# Nanobody edits against a bacterial thioesterase

The target was a bacterial thioesterase, possibly a single domain: MNYGGHLGNDAVLSLVHEARVRLFARHGWTELDVGGPGILMVDAAVVYRAEGAWGMTLRVDVAVADLGSRGCDLLYRLSDAASGKEIARAKTGIVFFDYAARRVVHVPDAFRSAFDVP

Starting nanobody (both chains numbered sequentially): QVQLQESGGGLVQAGGSLRLSCAASGGTSSLYTMAWFRQAPGKAREFAAGISLREGTTDYEDSVKGRFTISRDNAKNTMYLQMNSLKPEDTAVYYCAAGPWISEGGLPLESDYDYWGKGTQVTVSS

Predicted complex (target, then binder):
């Protein structure tokens, strides 16, 4: 995604949402169905490292951290696709959620198997 | 913190083989990728080979394809680089790199990796 001018919080959250959707799609998931339950975002944070330049194409890398019984953090690194210079970092806290029953549930086995390294 | 220790470097004649090892320790549960970079005298450090620790997919810089094989021993948290048909141009300090980041597309860059070893020297004589 090209960024013209200063990077705002709403632009960062849109970029990380897109990256999250793509990560889930690689595993055959959606945000509403990760082997059954969906996810619910419970917090978000953004830290800016450098200013974006006009016309800059950003690359978003994702990491899974702090995987617990019911959720985890998703960490994001936004960088200039051409130079590799880090522009921003973000975090979204998620929990696994049964939207039909409207309750928080355990992390699905499929998610744990994909990201939990022994 | 994650610590990486390379071994297996040394002096070898052209056409020969070496196997590099990288042992990872200290909180390795978050690692998603590992790679070898190399730095020839007077040159920038550049990607040589990489592996995804979950998917097992590998990637190679063009000049080493068919000669180098990256692999991992799941039981020992150790990554290997088997280097065959070595050439004088392969002379470099080889660095192990690792990180938690899941990336799509493009050639791996130094900035893609959070953790680095100290390097091991490989010298290929003509």
């Amino acid at each position: 995604m090209n960024y013209g001018g200063h990077l705002g919080n709403d632009a960062v959250l849109s970029l990380v949402h897109e990256a999250r959707v793509r990560l889930f799609a690689r595993h055959g998931w959606t945000e509403l169905d990760v082997g059954g339950p969906g996810i619910l975002m419970v917090d978000a944070a953004v830290v800016y490292r450098a200013e974006g330049a006009w016309g800059m194409t950003l690359r978003v890398d994702v990491a899974v951290a702090d995987l617990g019984s019911r959720g985890c953090d998703l960490l994001y690194r936004l960088s200039d696709a051409a130079s590799g210079k880090e522009i921003a970092r973000a975090k979204t806290g998620i929990v696994f959620f049964d939207y039909a029953a409207r309750r928080v549930v355990h992390v699905p086995d499929a998610f744990r198997s994909a990201f939990d390294v022994p | 913190q994650v610590q990486l220790q390379e071994s297996g470097g040394g002096l070898v004649q052209a056409g020969g083989s070496l196997r590099l090892s990288c042992a990872a320790s200290g909180g390795t549960s978050s690692l998603y990728t590992m790679a070898w970079f190399r730095q020839a005298p007077g040159k920038a450090r550049e990607f040589a080979a990489g592996i995804s620790l979950r998917e097992g997919t590998t990637d190679y810089e063009d000049s080493v394809k068919g000669r180098f094989t990256i692999s991992r021993d799941n039981a020992k948290n150790t990554m290997y680089l088997q280097m065959n048909s070595l050439k004088p141009e392969d002379t470099a300090v080889y660095y192990c790199a690792a990180g938690p980041w899941i990336s799509e597309g493009g050639l791996p860059l130094e900035s893609d990796y959070d953790y680095w070893g100290k390097g091991t020297q490989v010298t290929v004589s003509s």

All structures and binding outcomes here came from computation, and none was measured.

## CDR3 near target Arg77

The first mutant combined p.Ser111Leu and p.Asp114Glu, and its predicted affinity was lower than the starting design's. In CDR3, Ser111 had made a backbone hydrogen bond to target Arg77, and Asp114 a salt bridge to the same arginine. No reliable pose emerged, so the new contacts were unknown.

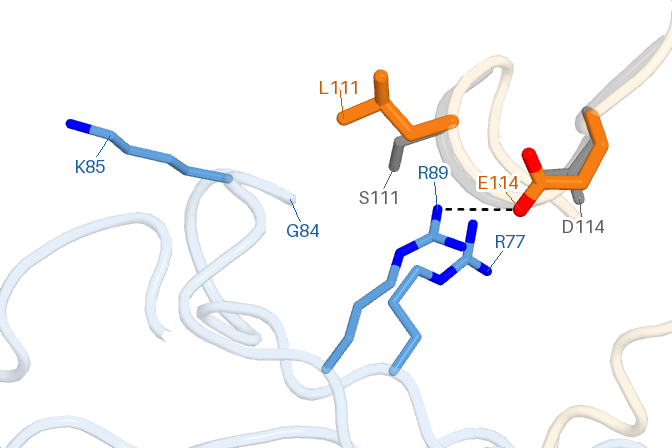
Edits p.Ser111Leu and p.Asp114Glu near target Arg77, Gly84, Lys85 and Arg89, with old side chains gray, new ones orange and target residues blue. In every panel, a dashed line is a polar contact in that particular model; the discussion ignores those that don't recur across predictions.

Engineered into the starting design, p.Ser29Glu and p.Asp114Thr loosened predicted binding. Ser29, in CDR1, had only grazed target Val117, while threonine could not replace Asp114's salt bridge. The pose was again uncertain. Both mutants had replaced binder Asp114, suggesting that its length and charge mattered, though neither isolated it.

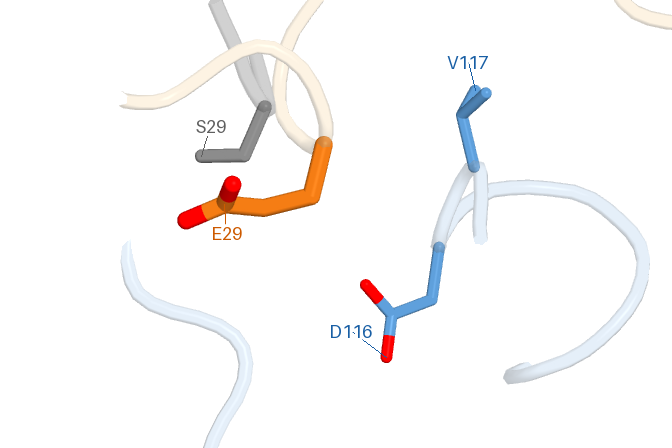
Edit p.Ser29Glu near target Asp116 and Val117.

## CDR1, CDR2 and the target's C-terminal end

With p.Ser30Lys and p.Arg54His, the binder was expected to bind much more tightly. In CDR1, Ser30 had lacked a stable contact, whereas Lys30 formed a salt bridge with target Asp116, hydrogen-bonded to the target Val117 backbone and packed against that valine. In CDR2, Arg54's hydrogen bond to the target Ser113 backbone gave way to His54 packing against target Phe115.

Binder Tyr32 also gained backbone partners in target Val64 and Phe115, although binder Ile102 lost some packing. The added CDR1 contacts probably outweighed that loss. Both edits were carried forward.

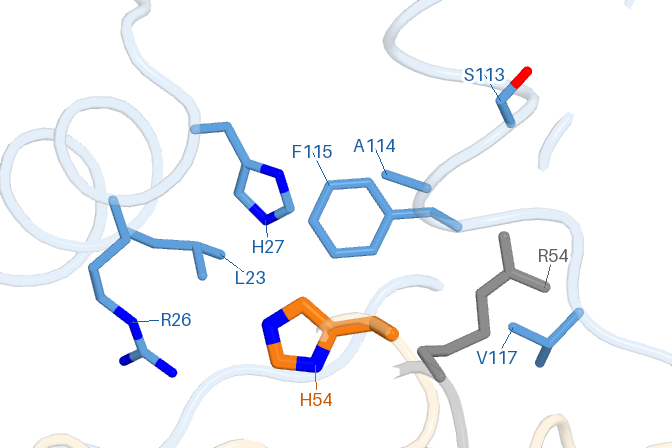
Edit p.Arg54His near target Arg26, His27, Ser113 and Phe115.

## CDR3 along the target's strands

In the p.Pro100Lys and p.Glu104Tyr mutant, the modelled hold on the target was much weaker than in the best design so far. Binder Pro100 had only brushed target Val62 and Ala63, and binder Glu104 had lightly touched residues including target Arg22 and Arg26. Such slight contacts did not explain why no convincing pose remained, but proline's rigidity may have shaped the loop.

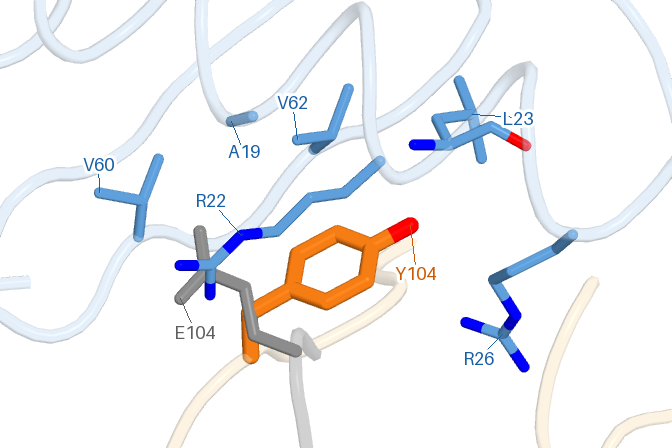
Edit p.Glu104Tyr near target Ala19, Arg22, Leu23 and Arg26.

For p.Lys30Arg with p.Ile102Val, predicted affinity was far lower. Binder Arg30 kept the salt bridge to target Asp116 but lost lysine's contacts with target Val117. Binder Val102 retained the backbone hydrogen bond to target Val62, but packed against target Leu23 and Arg26 instead of Phe115. Binder Tyr32 also lost its bonds to target Val64 and Phe115, which new CDR2 contacts apparently could not offset.

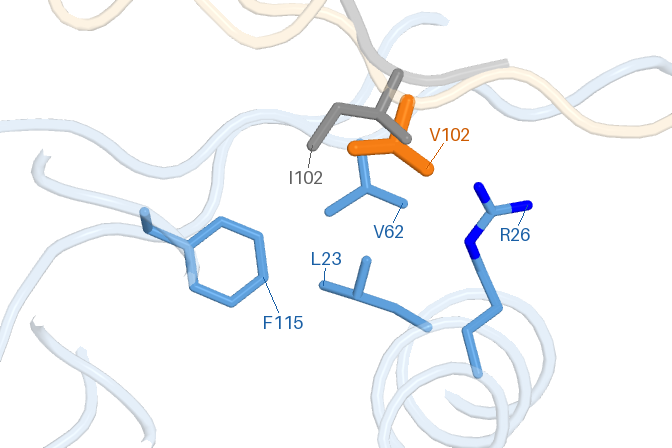
Edit p.Ile102Val near target Leu23, Arg26, Val62 and Phe115.

Introducing p.Pro100Trp and p.Ile102Tyr greatly loosened predicted binding, leaving no dependable pose. Binder Ile102 had paired its backbone with target Val62 and rested against target Phe115. Two large aromatic rings may have crowded this stretch, keeping the backbones apart.

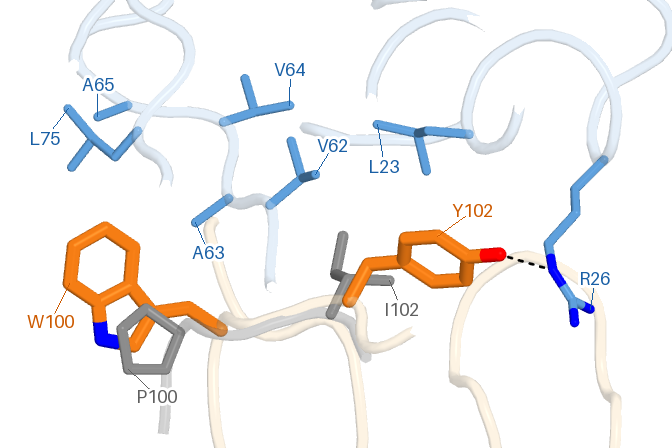
Edits p.Pro100Trp and p.Ile102Tyr near target Leu23, Val62, Ala63 and Leu75.

With p.Glu104Gly and p.Leu109Arg, the binder was expected to bind more tightly. Both original CDR3 residues had made only glancing contacts. Gly104 now hydrogen-bonded through its backbone to target Asp61, and binder Gly105 did likewise to target Arg59, while binder Ser103 lost its bond to Asp61. Binder Ile102 regained packing against target Leu23.

Binder Arg109 hydrogen-bonded to target Ser79 and the Asp80 backbone, and packed against target Arg59 and Gly84. Glycine's flexibility and arginine's reach plausibly outweighed the repulsion between the two arginines. Both edits stayed.

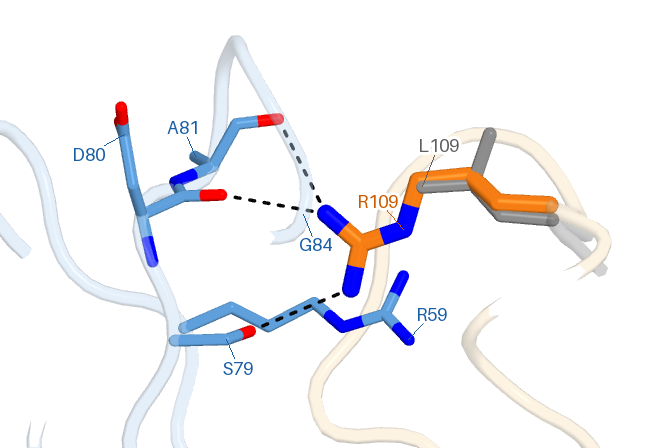
Edit p.Leu109Arg near target Arg59, Ser79, Asp80 and Gly84.

In the p.Gly105Asp and p.Arg109His mutant, the computed hold was much weaker than in that updated design. Binder Asp105 gained a salt bridge with target Arg22 but gave up glycine's backbone bond to target Arg59. Binder His109 made no lasting contact, probably being too short to reach arginine's partners.

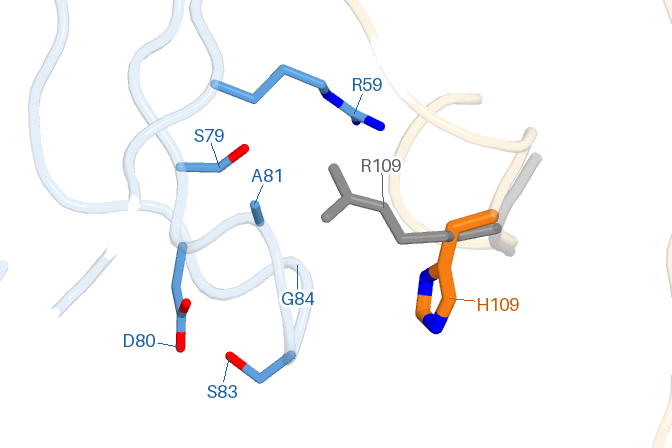
Edit p.Arg109His near target Arg59, Ser79, Asp80 and Gly84.

For p.Lys30Leu with p.Trp101Glu, predicted affinity was far lower, and the pose was unresolved. Leucine lacked the charge that binder Lys30 had offered target Asp116. Binder Trp101 had lain across target Asp61, Val62, Ala63, Leu75, Tyr76 and Arg77, a broad surface that a small, charged glutamate seemed ill suited to cover.

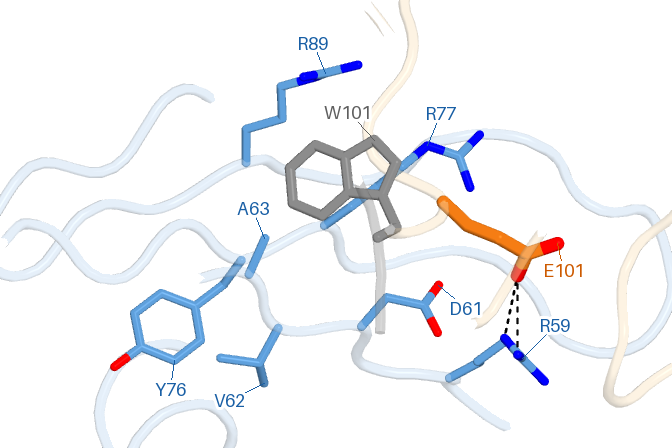
Edit p.Trp101Glu near target Asp61, Val62, Ala63, Tyr76 and Arg77.

Engineered into the best design so far, p.Ser103Gly and p.Gly105Phe sharply loosened modelled binding. Binder position 103 went from light contact to a backbone hydrogen bond with target Arg26. However, binder Phe105 merely skimmed target Arg22 and Arg59, losing glycine's backbone bond, and binder Arg109 lost its bond to target Ser79. Like aspartate earlier, phenylalanine may have disturbed a turn that needed glycine.

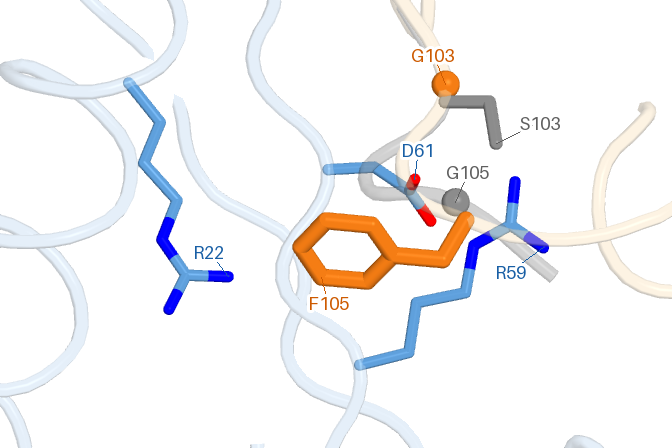
Edits p.Ser103Gly and p.Gly105Phe near target Arg22, Arg59 and Asp61.

## CDR2 and the helix carrying target Arg26

With p.Ser52Asp and p.Glu55Asp, the binder was expected to bind more tightly. Ser52 had had no consistent partner, but Asp52 formed a salt bridge with target Arg26, and the shorter Asp55 kept the one Glu55 had made. Binder His54 added hydrogen bonds to target Arg26 and His27 and packed against His27.

This polar network seemed to repay the loss of binder Ile102's packing against target Phe115 and binder Ser111's bond to target Arg77. Both edits were kept.

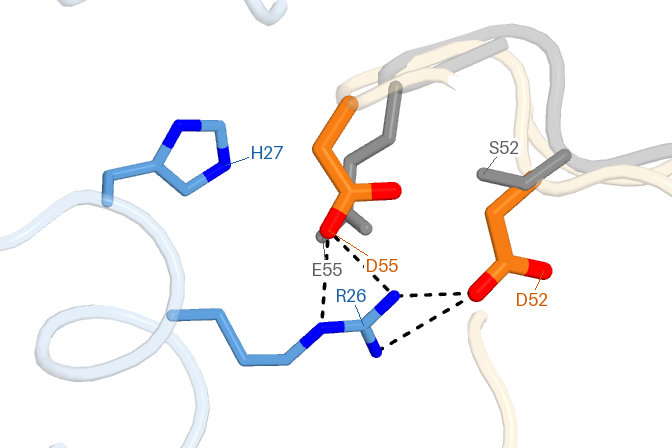
Edits p.Ser52Asp and p.Glu55Asp near target Arg26 and His27.

In the p.Asp55Asn and p.Gly104Ser mutant, the predicted hold was much weaker than in that design. Neutral Asn55 lost the salt bridge to target Arg26, and binder His54 lost its bond there too. Binder Ser104 bonded to the target Val60 backbone instead of Asp61. Since CDR3 gained other hydrogen bonds, the missing charge looked the likelier cause, though it was not tested alone.

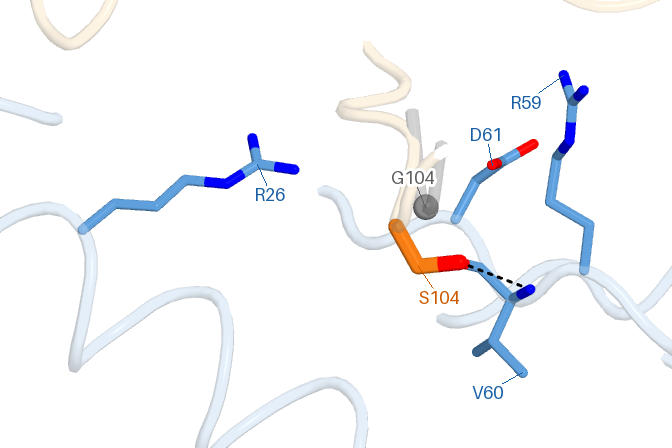
Edit p.Gly104Ser near target Arg26, Arg59, Val60 and Asp61.

## Around target Val62 and Phe115

For p.Ile102Val with p.Gly106Leu, computed affinity was far lower. Binder Val102 kept its contacts with target Leu23 and Val62 and added packing against Arg26. Binder Leu106 turned a faint contact with target Arg59 into a backbone hydrogen bond. Yet binder Lys30 lost its contacts with target Asp116 and Val117, packing against Phe115 instead. Both Val102 mutants had disturbed CDR1, hinting that isoleucine helped seat the whole binder.

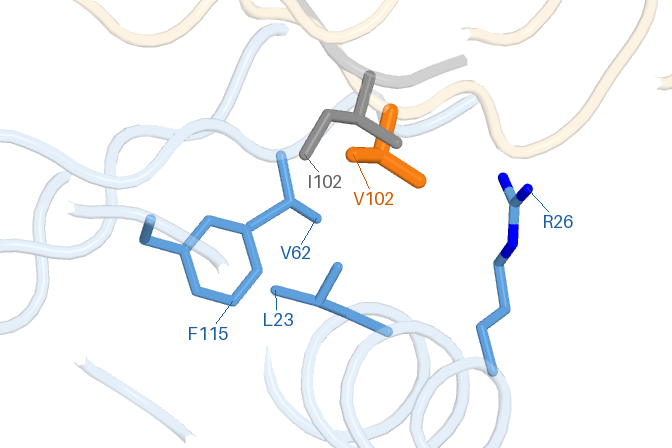
Edit p.Ile102Val near target Leu23, Arg26, Val62 and Phe115.

Introducing p.Tyr32Met and p.Trp101Lys greatly loosened predicted binding, and no trustworthy pose was found. Binder Tyr32 had hydrogen-bonded to the backbones of target Val64 and Phe115 and packed against both and Val117. Methionine offered neither ring nor hydroxyl. Lysine lacked binder Trp101's flat surface and may have been repelled by target Arg77 and Arg89.

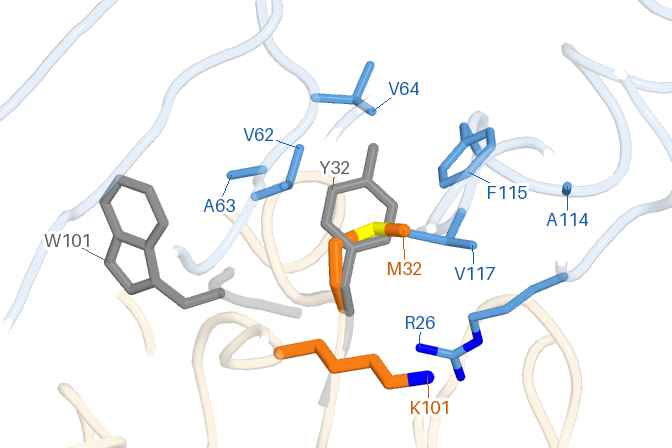
Edits p.Tyr32Met and p.Trp101Lys, laid onto the earlier design's pose, near target Val62, Ala63, Val64 and Phe115.

With p.Leu53Ile and p.His54Asn, the binder was expected to bind less tightly. Binder position 53 went from no stable contact to just grazing target Val117. Binder Asn54 still bonded to target His27 and packed against Phe115, but lost histidine's bond to Arg26 and packing against His27. Binder Tyr32 also lost its bond to target Val64. Despite some regained CDR3 contacts, the ring appeared to suit this spot better.

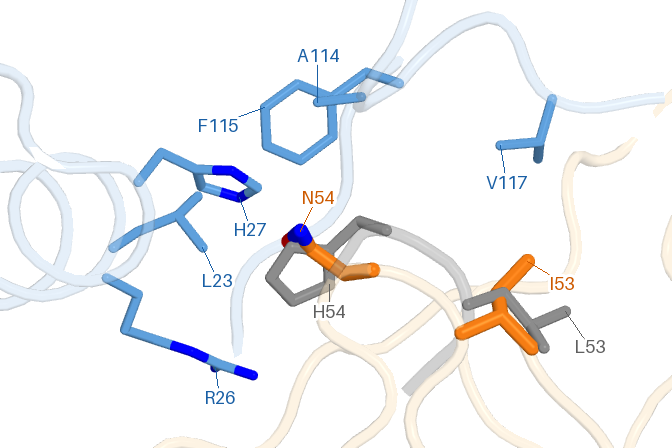
Edits p.Leu53Ile and p.His54Asn near target Arg26, His27, Phe115 and Val117.

In the p.Pro100Met and p.Ser111Glu mutant, the modelled hold was much weaker. Binder Met100 added only a light touch on target Leu75. Binder Glu111 made a backbone bond to target Arg77, which serine had only brushed, and binder Asp112 gained a salt bridge there. However, binder Lys30 lost its contacts with target Asp116 and Val117, perhaps because replacing proline shifted the binder.

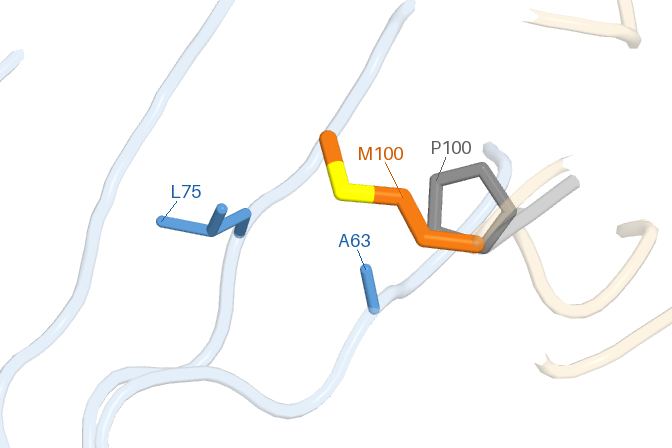
Edit p.Pro100Met near target Ala63 and Leu75.

## The whole interface

The best design overall carried p.Ser30Lys, p.Ser52Asp, p.Arg54His, p.Glu55Asp, p.Glu104Gly and p.Leu109Arg. It was predicted to bind far more tightly than the starting design, with a confidently modelled interface.

Its sequence: QVQLQESGGGLVQAGGSLRLSCAASGGTSKLYTMAWFRQAPGKAREFAAGIDLHDGTTDYEDSVKGRFTISRDNAKNTMYLQMNSLKPEDTAVYYCAAGPWISGGGLPRESDYDYWGKGTQVTVSS

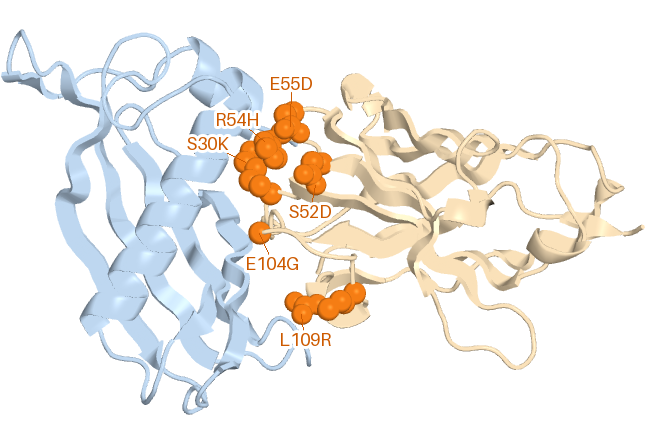
The final complex, with the target pale blue, the binder pale orange and side chains that differ from the start as orange spheres.

Edits always came in pairs, so preferences at single positions were inferred. In CDR1, the predictions favored Lys30 reaching target Asp116 and Val117, and Tyr32 bonding to the target Val64 and Phe115 backbones. In CDR2, they favored short acids at 52 and 55 against target Arg26, with a histidine ring at 54 against target His27 and Phe115.

In CDR3, they favored rigid Pro100, broad Trp101 across the target's strands, and Ile102 against target Leu23 with its backbone paired to Val62. Glycines at 104 and 105 offered backbone bonds to target Asp61 and Arg59, long Arg109 reached the target Ser79 to Ala81 stretch, and Asp112 and Asp114 met target Arg59 and Arg77.

The predictions argued against charge at binder position 101, smaller or aromatic residues at 102, replacing Pro100 or Gly105, and neutralizing Asp55 or Asp114. They also disfavored gaining a local contact at the expense of CDR1's grip on the target's C-terminal end.